Editing an antibody against a bacterial cupin, one design at a time

The target is an (S)-ureidoglycine aminohydrolase cupin domain-containing protein from Microbacteriaceae, and this may be one domain of it: MFPETFMADAASLTLSNTPVPAAQVVAGSPFTGSAVLGDWGGKELGVWQMTPGEMTDVEADELCVILSGSGMVHRQIGGETVQQPLVPGAVFALLDGEETLWVVTETVRKVYLA
The binder is an antibody Fv, a heavy chain variable domain (HC) and a light chain variable domain (LC), which starts as: VH: DVQLQESGPSLVKPSQTLSLTCSVTGDSEKPKLQSWIRKFPGNRLEYMGFVFFADLGRYNPSLKSRISITRDTSKNQYYLDLNSVTTEDTATYYCANINLGYWGQGTLVTVSA VL: DIVLTQSPATLSVTPGNSVSLSCRASQSLGDDLHWYQQKSHESPRLLIKYADELASGIPSRFSGSGSGTDFTLSINSVETEDFGMYFCQQHKQSIKTFGGGTKLEIK

Co-folded model of the target and the binder:
């Protein structure tokens, strides 16, 4: 039996934005939005976006593919502060329990598997 | 809810390091963004900087390399160190979760010989 | 740096009357401006978030308006407990700045 396939235009999919909780906001008035596309191998496949602003987050294990926008995620990896660019075509993994600072200058949209 | 309490010396001599502690209790025991703000005589407020978990934070450029804001997650405490103080650093010092509107009561620190 | 200019510096009012306080920013903030009250011997108290959102526990006689560079805090029917200092604070940048304050005092 072949697995069911699904198709989406992740770049143009309409997402319902929600304000970033005040406890997580560093600057501006960023919003996030997401839509679940499906389940792949027991992991959630979805689309996510963040509008301009700065927020803190605590991550889970997640593979990210950046579709559009611009910004930076400040991370600590191996005891060192790392700046991960948020540019179209970036592919990276976030780690469970990792604390991050997201700095978005143009709305960032990503596909994620988590 | 969140309760914040500043502690430390009320008098510091010029050229010394001012060291203050912010103790946080209540719902904010998990890592959160914490700030230090000071109020000078004459009611001028200055945002000094912030820190959050994972040692990420930023400082007001006007304080340059004199300032350090750090945390101890096991004690849920945040620390302000301000080096090489002068009488111009005399102020009431507040710790705050400014985004949620929680402020400590403030502690007056006088810098005088 | 974003500079916030508050006016007037001092505002005298008889309780029961209404007042408006001004904050002008040196560059556009969108809606990223907060208002604080500070009474004598107290910590700052958040009144208004994001130009016009009333903070939790704040009486409805307080309201905020404006966007961009011009912002107003309004107090409808001032009560005796409202006297004190009022500050605006920009939230557009991670390093915040405050206005010089407006002192609201009894006439």
């Amino acid at each position: 039996m072949f697995p069911e396939t699904f198709m989406a235009d992740a770049a143009s999919l309409t997402l319902s934005n929600t304000p970033v909780p005040a406890a997580q906001v560093v600057a501006g008035s960023p919003f996030t939005g997401s839509a679940v596309l499906g389940d792949w191998g027991g992991k959630e496949l979805g689309v996510w976006q963040m509008t301009p602003g700065e927020m803190t987050d605590v991550e889970a294990d997640e593979l990210c593919v950046i579709l559009s926008g611009s910004g930076m995620v400040h991370r600590q990896i191996g005891g060192e502060t790392v700046q991960q660019p948020l540019v179209p075509g970036a592919v990276f993994a976030l780690l469970d329990g990792e604390e991050t600072l997201w700095v978005v200058t143009e709305t960032v949209r990503k596909v994620y598997l988590a | 809810d969140v309760q914040l309490q500043e502690s430390g010396p009320s008098l510091v001599k010029p050229s010394q390091t001012l060291s203050l502690t912010c103790s946080v209790t209540g719902d904010s025991e998990k890592p959160k963004l914490q700030s230090w703000i000071r109020k000078f005589p004459g009611n001028r407020l200055e945002y000094m900087g912030f820190v959050f978990f994972a040692d990420l934070g930023r400082y007001n450029p006007s304080l340059k390399s004199r300032i350090s804001i750090t945390r101890d997650t096991s004690k849920n405490q945040y620390y302000l160190d301000l080096n090489s103080v002068t009488t111009e650093d005399t102020a009431t010092y507040y710790c705050a979760n400014i985004n949620l509107g929680y402020w400590g009561q403030g502690t007056l620190v006088t810098v005088s010989a | 740096d974003i500079v916030l200019t508050q006016s007037p510096a001092t505002l005298s009012v008889t309780p029961g009357n209404s007042v408006s306080l001004s904050c002008r920013a040196s560059q556009s903030l969108g809606d990223d401006l907060h208002w604080y009250q500070q009474k004598s011997h107290e910590s700052p108290r958040l009144l208004i978030k994001y130009a016009d959102e009333l903070a939790s526990g704040i009486p409805s006689r307080f309201s905020g308006s404006g966007s961009g560079t011009d912002f107003t805090l309004s107090i409808n029917s001032v009560e005796t407990e409202d006297f004190g200092m009022y500050f605006c604070q920009q939230h557009k940048q991670s390093i915040k700045t405050f206005g010089g304050g407006t002192k609201l005092e009894i006439k």

The site on the target has two parts. One is a short stretch from Ala22 to Ser29, where a bit of helix runs into a loop that is small, mostly hydrophobic and rich in exposed backbone. The other is a patch of strands that includes Glu54, Thr56, Asp57, His74, Arg75, Gln76, Thr81, Glu99, Thr100 and Leu101, and is more polar and partly acidic. In the starting model, HC CDR-H2 covers the strands, while CDR-H3 and the light chain sit over the helix and loop. Residues are numbered sequentially along each chain.

All the structures and binding effects here are computed estimates, and only experiments could confirm them. Each design edits the parent, meaning the best design so far by the model.

What happens if a light chain lysine loses its charge? The edit is LC K96Q, in CDR-L3, where Lys96 hydrogen-bonds to the backbone of target Val26. Predicted affinity is essentially unchanged, so the parent keeps Lys96. Gln96 makes no steady contact, but LC His91 now packs on Val26 and hydrogen-bonds to its backbone, which may make up for the loss.

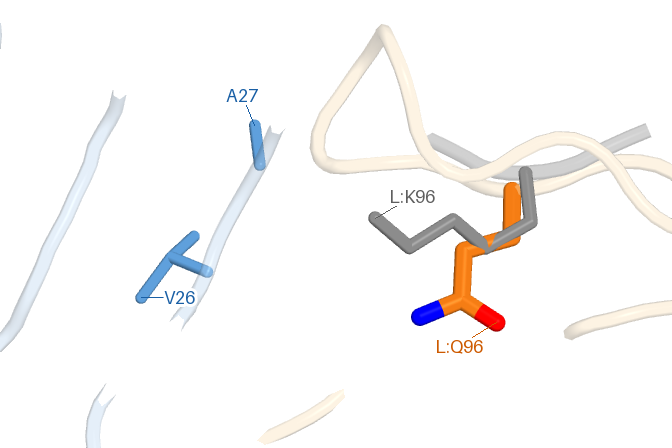
Close-up of LC K96Q, with the old side chain in gray, the new one in orange and target residues Val26 and Ala27 in blue. Only one of the repeated predictions is pictured each time, with dashes for its possible hydrogen bonds; the text follows the consensus of the predictions, so the two can differ.

Can one hydroxyl matter in the middle of CDR-H2? The edit is HC F52Y. Phe52 lies against target Thr56, Thr100 and Leu101. Predicted affinity is higher, and F52Y joins the parent. Tyr52 stays packed on Thr56 and Thr100, reaches Glu99, and adds a hydrogen bond to the backbone of Asp57. The likely reason is that tyrosine keeps the aromatic ring and brings a polar group to a partly polar surface.

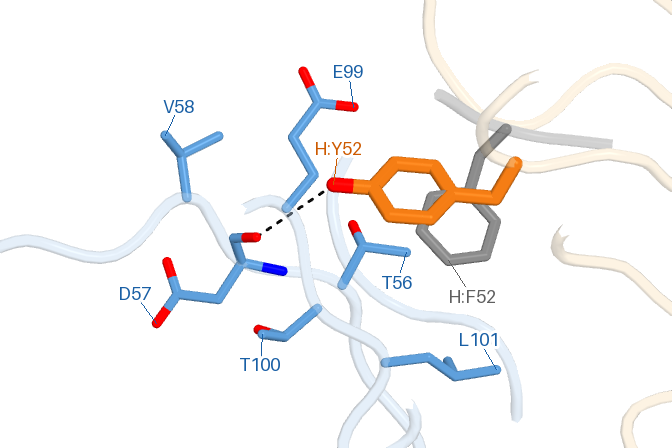
Close-up of HC F52Y with target residues Thr56, Asp57, Val58, Glu99, Thr100 and Leu101.

Does the same swap do the same thing next door? The edit is HC F53Y, at a CDR-H2 residue whose ring packs on target Glu99. By the model, this design is about as likely to bind as the parent, which keeps Phe53. Tyr53 still packs on Glu99 and its hydroxyl finds no new partner, which probably explains the flat result.

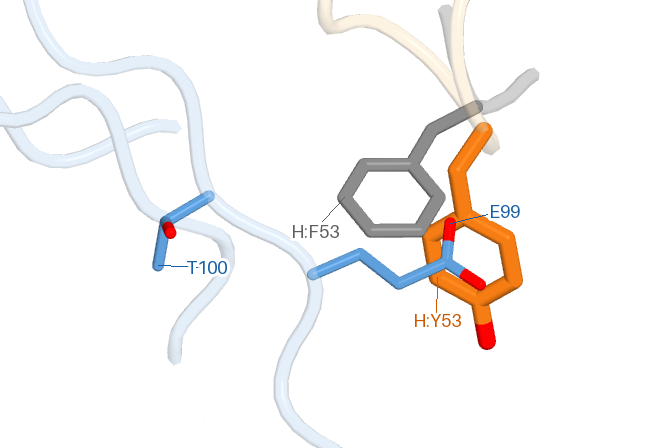
Close-up of HC F53Y with target residues Glu99 and Thr100.

What if both chains change at once? HC L33M alters a CDR-H1 residue that packs on target Val26, and LC D32A shortens a CDR-L1 residue that packs on Gly28 and hydrogen-bonds to Ser29. The predicted effect is close to nil, and neither edit is kept. Met33 still covers Val26. Ala32 loses the hydrogen bonds, but neighboring LC Asp31 forms one to Ser29, which may soften the loss. With two edits together, their separate effects stay unknown.

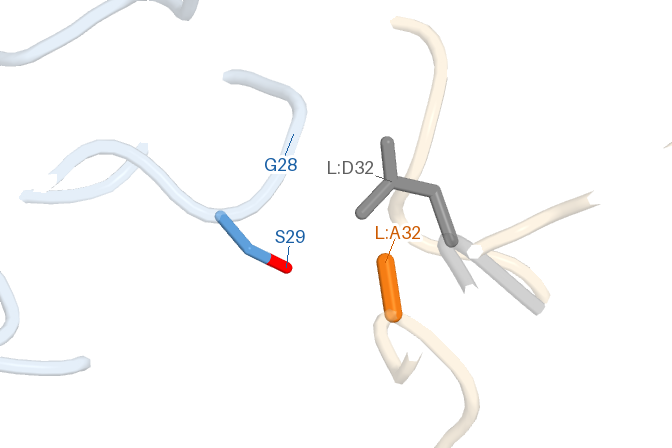
Close-up of LC D32A with target residues Gly28 and Ser29.

How much does the side chain of LC His91 contribute? The edit is LC H91G, in CDR-L3. His91 packs on target Val25, Ala27 and Gly28, and its backbone pairs with the backbone of Gly28. Removing the side chain leaves predicted affinity level, and the parent retains His91. The packing goes but the backbone pairing stays, and since that bond needs no side chain, it may be the more important part.

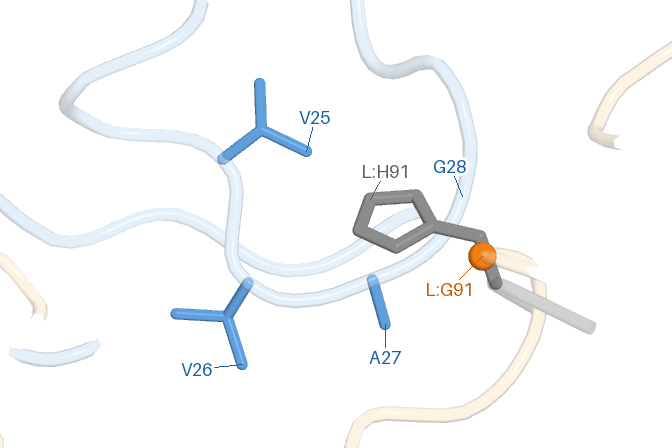
Close-up of LC H91G with target residues Val25, Val26, Ala27 and Gly28.

Can a larger ring in CDR-H3 go with a smaller residue in CDR-L3? The edits are HC L100W, where Leu100 packs on target Ala22 and Ala23, and LC H91A, at the position just described. This design is more likely to bind, by the model, and both edits enter the parent. Trp100 packs on Ala23, and Ala91 keeps the backbone pairing with Gly28. Elsewhere, HC Lys30 forms a salt bridge with Asp57, and HC Tyr52 now bonds to the backbone of Thr100. Since H91G was neutral, the tryptophan is the likelier source of the gain, but no design tests it alone.

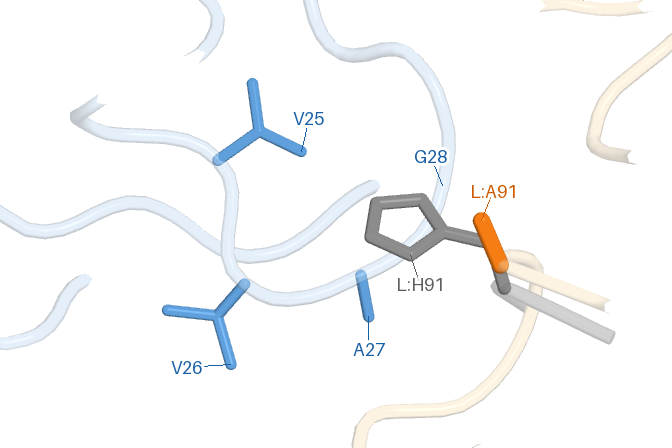
Close-up of LC H91A with target residues Val25, Val26, Ala27 and Gly28.

With acidic residues nearby, how does a positive charge fare at HC position 52? The edit is HC Y52K. Tyr52 packs on target Thr56, Glu99, Thr100 and Leu101, and hydrogen-bonds to the backbone of Thr100. Predicted affinity drops sharply, and the parent keeps Tyr52. Lys52 touches only Thr56 and forms no salt bridge, while the one between HC Lys30 and Asp57 disappears. A flexible charged chain probably can't replace the broad contact of an aromatic ring.

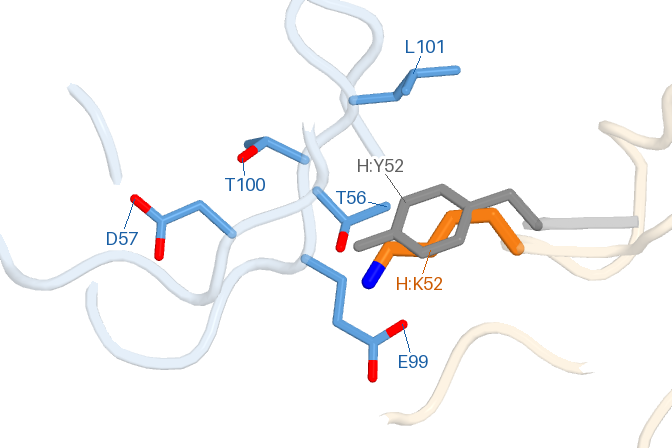
Close-up of HC Y52K with target residues Thr56, Asp57, Glu99, Thr100 and Leu101.

What about a residue that makes no steady contact at all? The edit is HC I98N, in CDR-H3. Predicted affinity holds steady, and Ile98 stays. Asn98 only grazes the target between Ala22 and Val26. Several contacts vanish elsewhere, including the hydrogen bond from HC Asn99 to the backbone of Val25, and the contacts don't explain why the prediction fails to move.

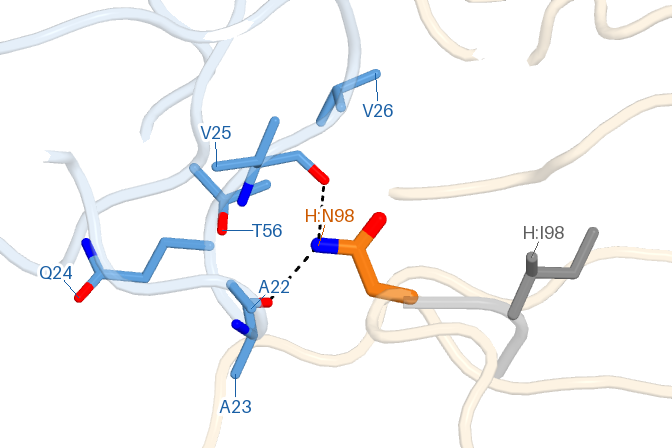
Close-up of HC I98N, with the old binder laid onto the new pose and target residues Ala22, Ala23, Gln24, Val25, Val26 and Thr56.

Does HC position 53 need a ring? The edit is HC F53L. In the current parent, Phe53 spreads across target His74, Arg75, Gln76, Thr81, Glu99 and Thr100. The model sees no real difference, and Phe53 remains. Leu53 keeps only His74 and Glu99, but HC Leu56 gains Leu101 and HC Asn99 gains Ala23. A hydrophobic side chain of fair size may be enough here.

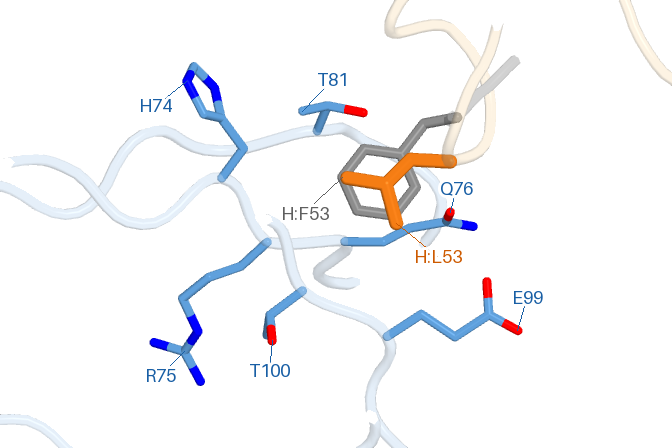
Close-up of HC F53L with target residues His74, Arg75, Gln76, Thr81, Glu99 and Thr100.

Would a longer polar side chain find a partner from LC position 91? The edit is LC A91Q. Ala91 meets target Gly28 through its backbone alone. The predicted effect is neutral, and Ala91 stays. Gln91 keeps the backbone pairing and its side chain adds no contact, in line with the idea that the backbone does the work here.

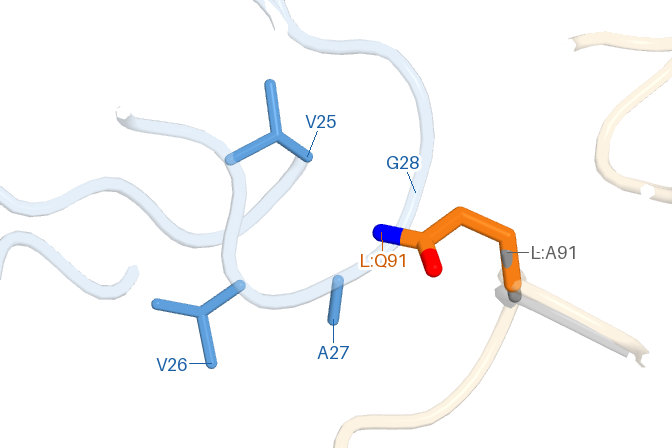
Close-up of LC A91Q with target residues Val25, Val26, Ala27 and Gly28.

What does one extra carbon do in CDR-H3? The edit is HC N99Q. Asn99 hydrogen-bonds to the backbone of target Val25. Predicted affinity increases, and Gln99 becomes part of the parent. It bonds to the backbones of both Ala23 and Val25 and packs on Ala23, probably because the longer side chain reaches further with the same amide group. This happens even though the Lys30 salt bridge and some HC Pro31 contacts are lost.

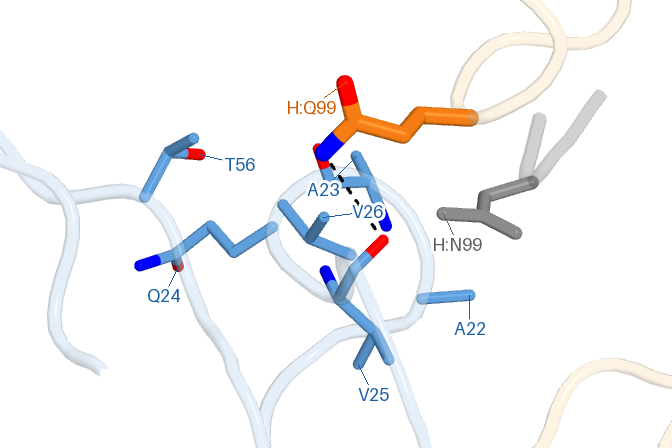
Close-up of HC N99Q with target residues Ala22, Ala23, Gln24, Val25, Val26 and Thr56.

Is the hydroxyl at HC position 52 still important in this new setting? The edit is HC Y52F. Tyr52 packs on target Thr56, Thr100 and Leu101 and bonds to the backbone of Thr100. Predicted affinity is lower, and Tyr52 stays. Phe52 keeps all the packing and loses only the hydrogen bond, so that bond is the likely difference.

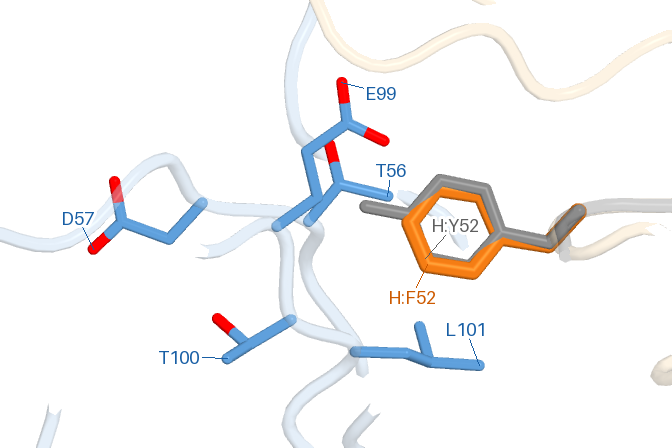
Close-up of HC Y52F with target residues Thr56, Asp57, Glu99, Thr100 and Leu101.

And if Y52F is paired with a polar residue in CDR-H3? The edits are HC Y52F and HC I98N, the second at a residue with no steady contact. This design is much less likely to bind, by the model, and the parent is unchanged. Phe52 now packs only on target Leu101, and HC Asp55 loses its hydrogen bond to the backbone of Thr81. Asn98 does gain a bond to the backbone of Ala23, evidently too little to compensate.

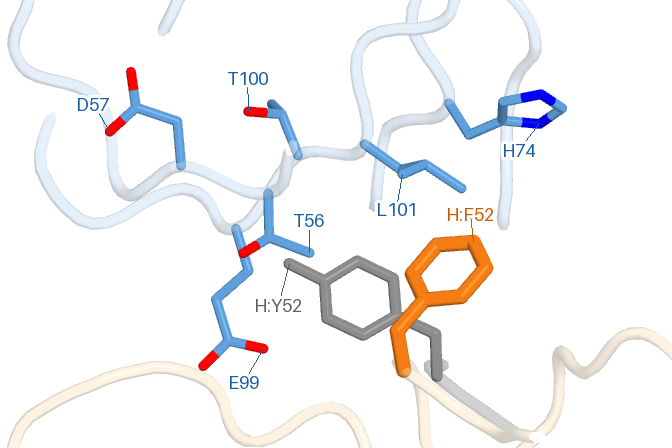
Close-up of HC Y52F, from the design that also carries I98N, with target residues Thr56, Asp57, His74, Glu99, Thr100 and Leu101.

What does I98N do alone in this parent? HC Ile98 still has no steady contact to lose. The predicted effect is negative, and Ile98 stays. Asn98 packs on target Ala23, while HC Phe53 loses His74, Arg75 and Thr81. The same edit was neutral before N99Q, so its effect seems to depend on its surroundings, and the contacts don't show why.

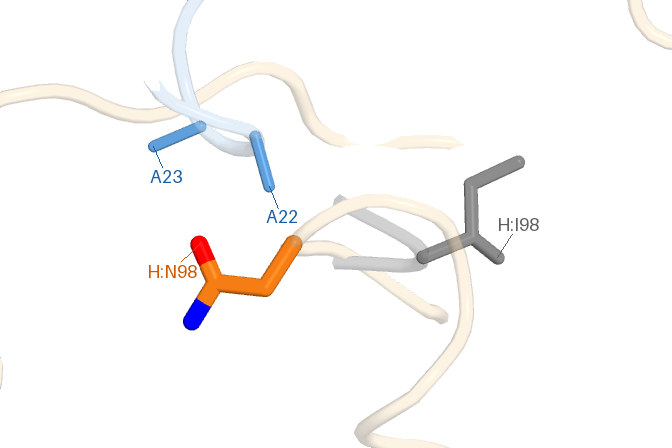
Close-up of HC I98N, with the old binder laid onto the new pose and target residues Ala22 and Ala23.

Does a second asparagine, in CDR-H2, change the picture? The edits are HC A54N and HC I98N. Ala54 only brushes target Gln76, and Ile98 touches nothing steadily. Predicted affinity decreases, and neither edit is kept. Both asparagines lack steady contacts, though HC Arg71 gains a salt bridge with Glu99. I98N alone already lowers the prediction, so A54N can't be judged from this.

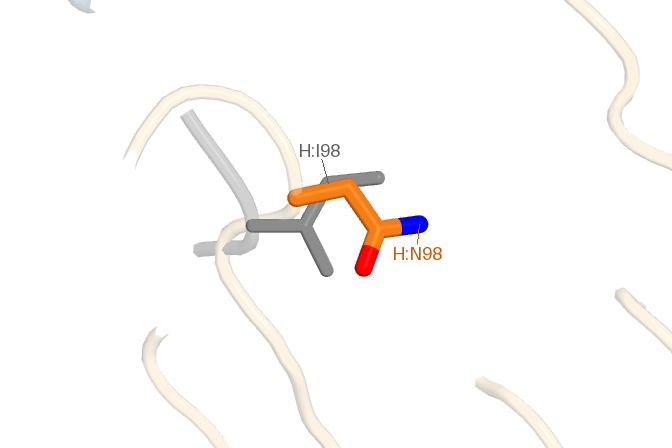
Close-up of HC I98N, from the design that also carries A54N, with no target residue close enough to be drawn.

Can HC position 33 be small and partly polar? The edit is HC L33T. Leu33 packs on target Val26. By the model, this design is less likely to bind, and Leu33 stays. Thr33 just grazes Val26 and Thr56, probably because it is shorter and offers less hydrophobic surface. HC Asp55 also loses its bond to the backbone of Thr81.

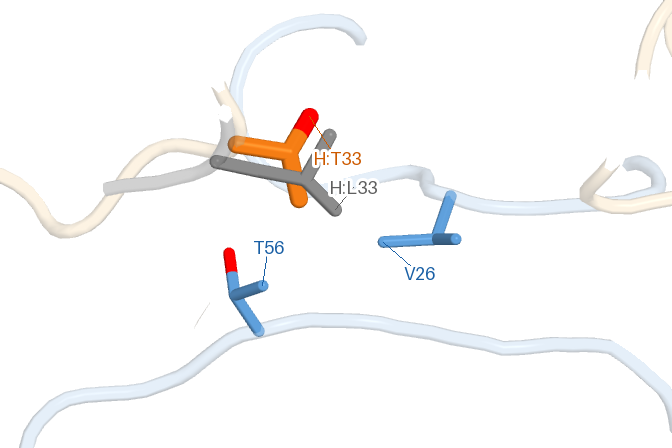
Close-up of HC L33T with target residues Val26 and Thr56.

Could an arginine at HC position 53 make use of target Glu99? The edit is HC F53R. Phe53 packs on His74, Arg75, Gln76, Thr81 and Glu99. The predicted effect is strongly negative, and the parent keeps Phe53. Arg53 packs on Glu99 alone, with no salt bridge, and the hydrogen bonds of HC Asp55 to Thr81 are lost. The likely cost is hydrophobic cover, which leucine kept in part.

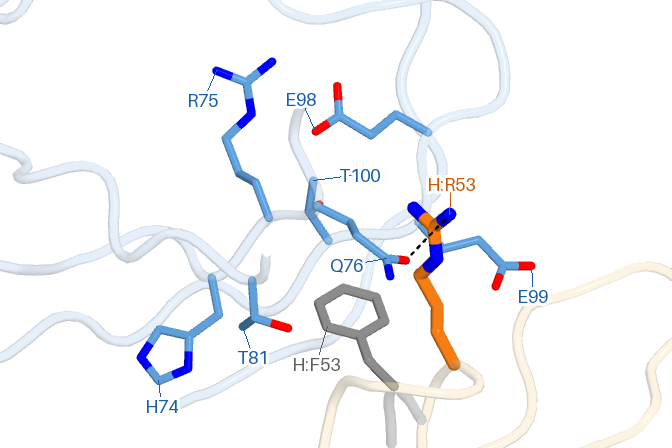
Close-up of HC F53R with target residues His74, Arg75, Gln76, Thr81, Glu98, Glu99 and Thr100.

Can a greasy side chain stand in for the acid at LC position 32? The edit is LC D32L. Asp32 packs on target Gly28 and hydrogen-bonds to Ser29. Predicted affinity is lower, and Asp32 stays. Leu32 packs on both residues but can't hydrogen-bond to Ser29 through its side chain, a plausible reason for the drop. LC Tyr50 also loses its bond to the backbone of Gly28.

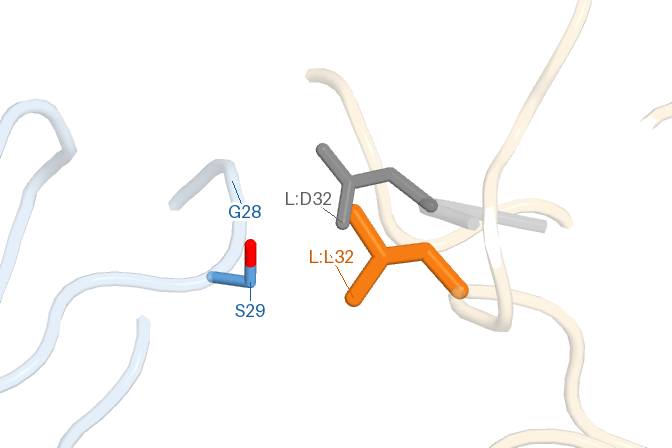
Close-up of LC D32L with target residues Gly28 and Ser29.

The best design is therefore the parent that took on N99Q. It differs from the start by HC F52Y, N99Q and L100W and LC H91A, and its predicted affinity is far higher than the starting design's: VH: DVQLQESGPSLVKPSQTLSLTCSVTGDSEKPKLQSWIRKFPGNRLEYMGFVYFADLGRYNPSLKSRISITRDTSKNQYYLDLNSVTTEDTATYYCANIQWGYWGQGTLVTVSA VL: DIVLTQSPATLSVTPGNSVSLSCRASQSLGDDLHWYQQKSHESPRLLIKYADELASGIPSRFSGSGSGTDFTLSINSVETEDFGMYFCQQAKQSIKTFGGGTKLEIK

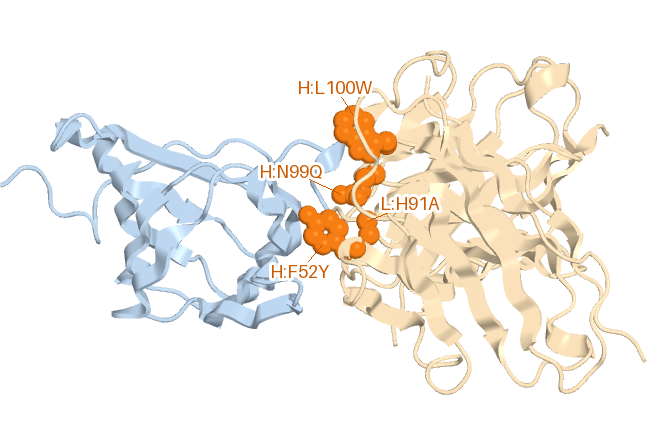
The whole final complex, with the target in pale blue, the binder in pale orange and the side chains that differ from the start as orange spheres.

So what does this target want from a binder? Over the strands, the predictions favor a tyrosine at HC 52, with a ring to cover Thr56, Thr100 and Leu101 and a hydroxyl for a nearby backbone. Phenylalanine is weaker there and lysine much worse. HC 53 should be hydrophobic: phenylalanine, tyrosine and leucine come out level, while arginine is strongly disfavored. Nearby acids don't guarantee that a new positive charge will pair with them. The final model does have salt bridges from HC Lys32 to Glu99 and from HC Arg58 to Glu54, and hydrogen bonds from HC Asp55 to Gln76 and Thr81, but no edit tests these residues directly.

Over the helix and loop, the predictions favor side chains that reach exposed backbone, above all glutamine at HC 99. Tryptophan at HC 100 looks favorable, though it was only tried together with H91A. HC 33 is best kept hydrophobic and large enough to cover Val26, and HC 98 is safer as isoleucine than asparagine in the final setting. On the light chain, Asp32 suits Ser29 better than leucine does, while alanine there was neutral only alongside L33M. LC 91 tolerates several side chains, seemingly because its backbone makes the contact, and losing the lysine at LC 96 cost nothing in the starting design. The main things to avoid are charge in place of the CDR-H2 aromatics and the loss of a hydrogen bond that nothing nearby replaces.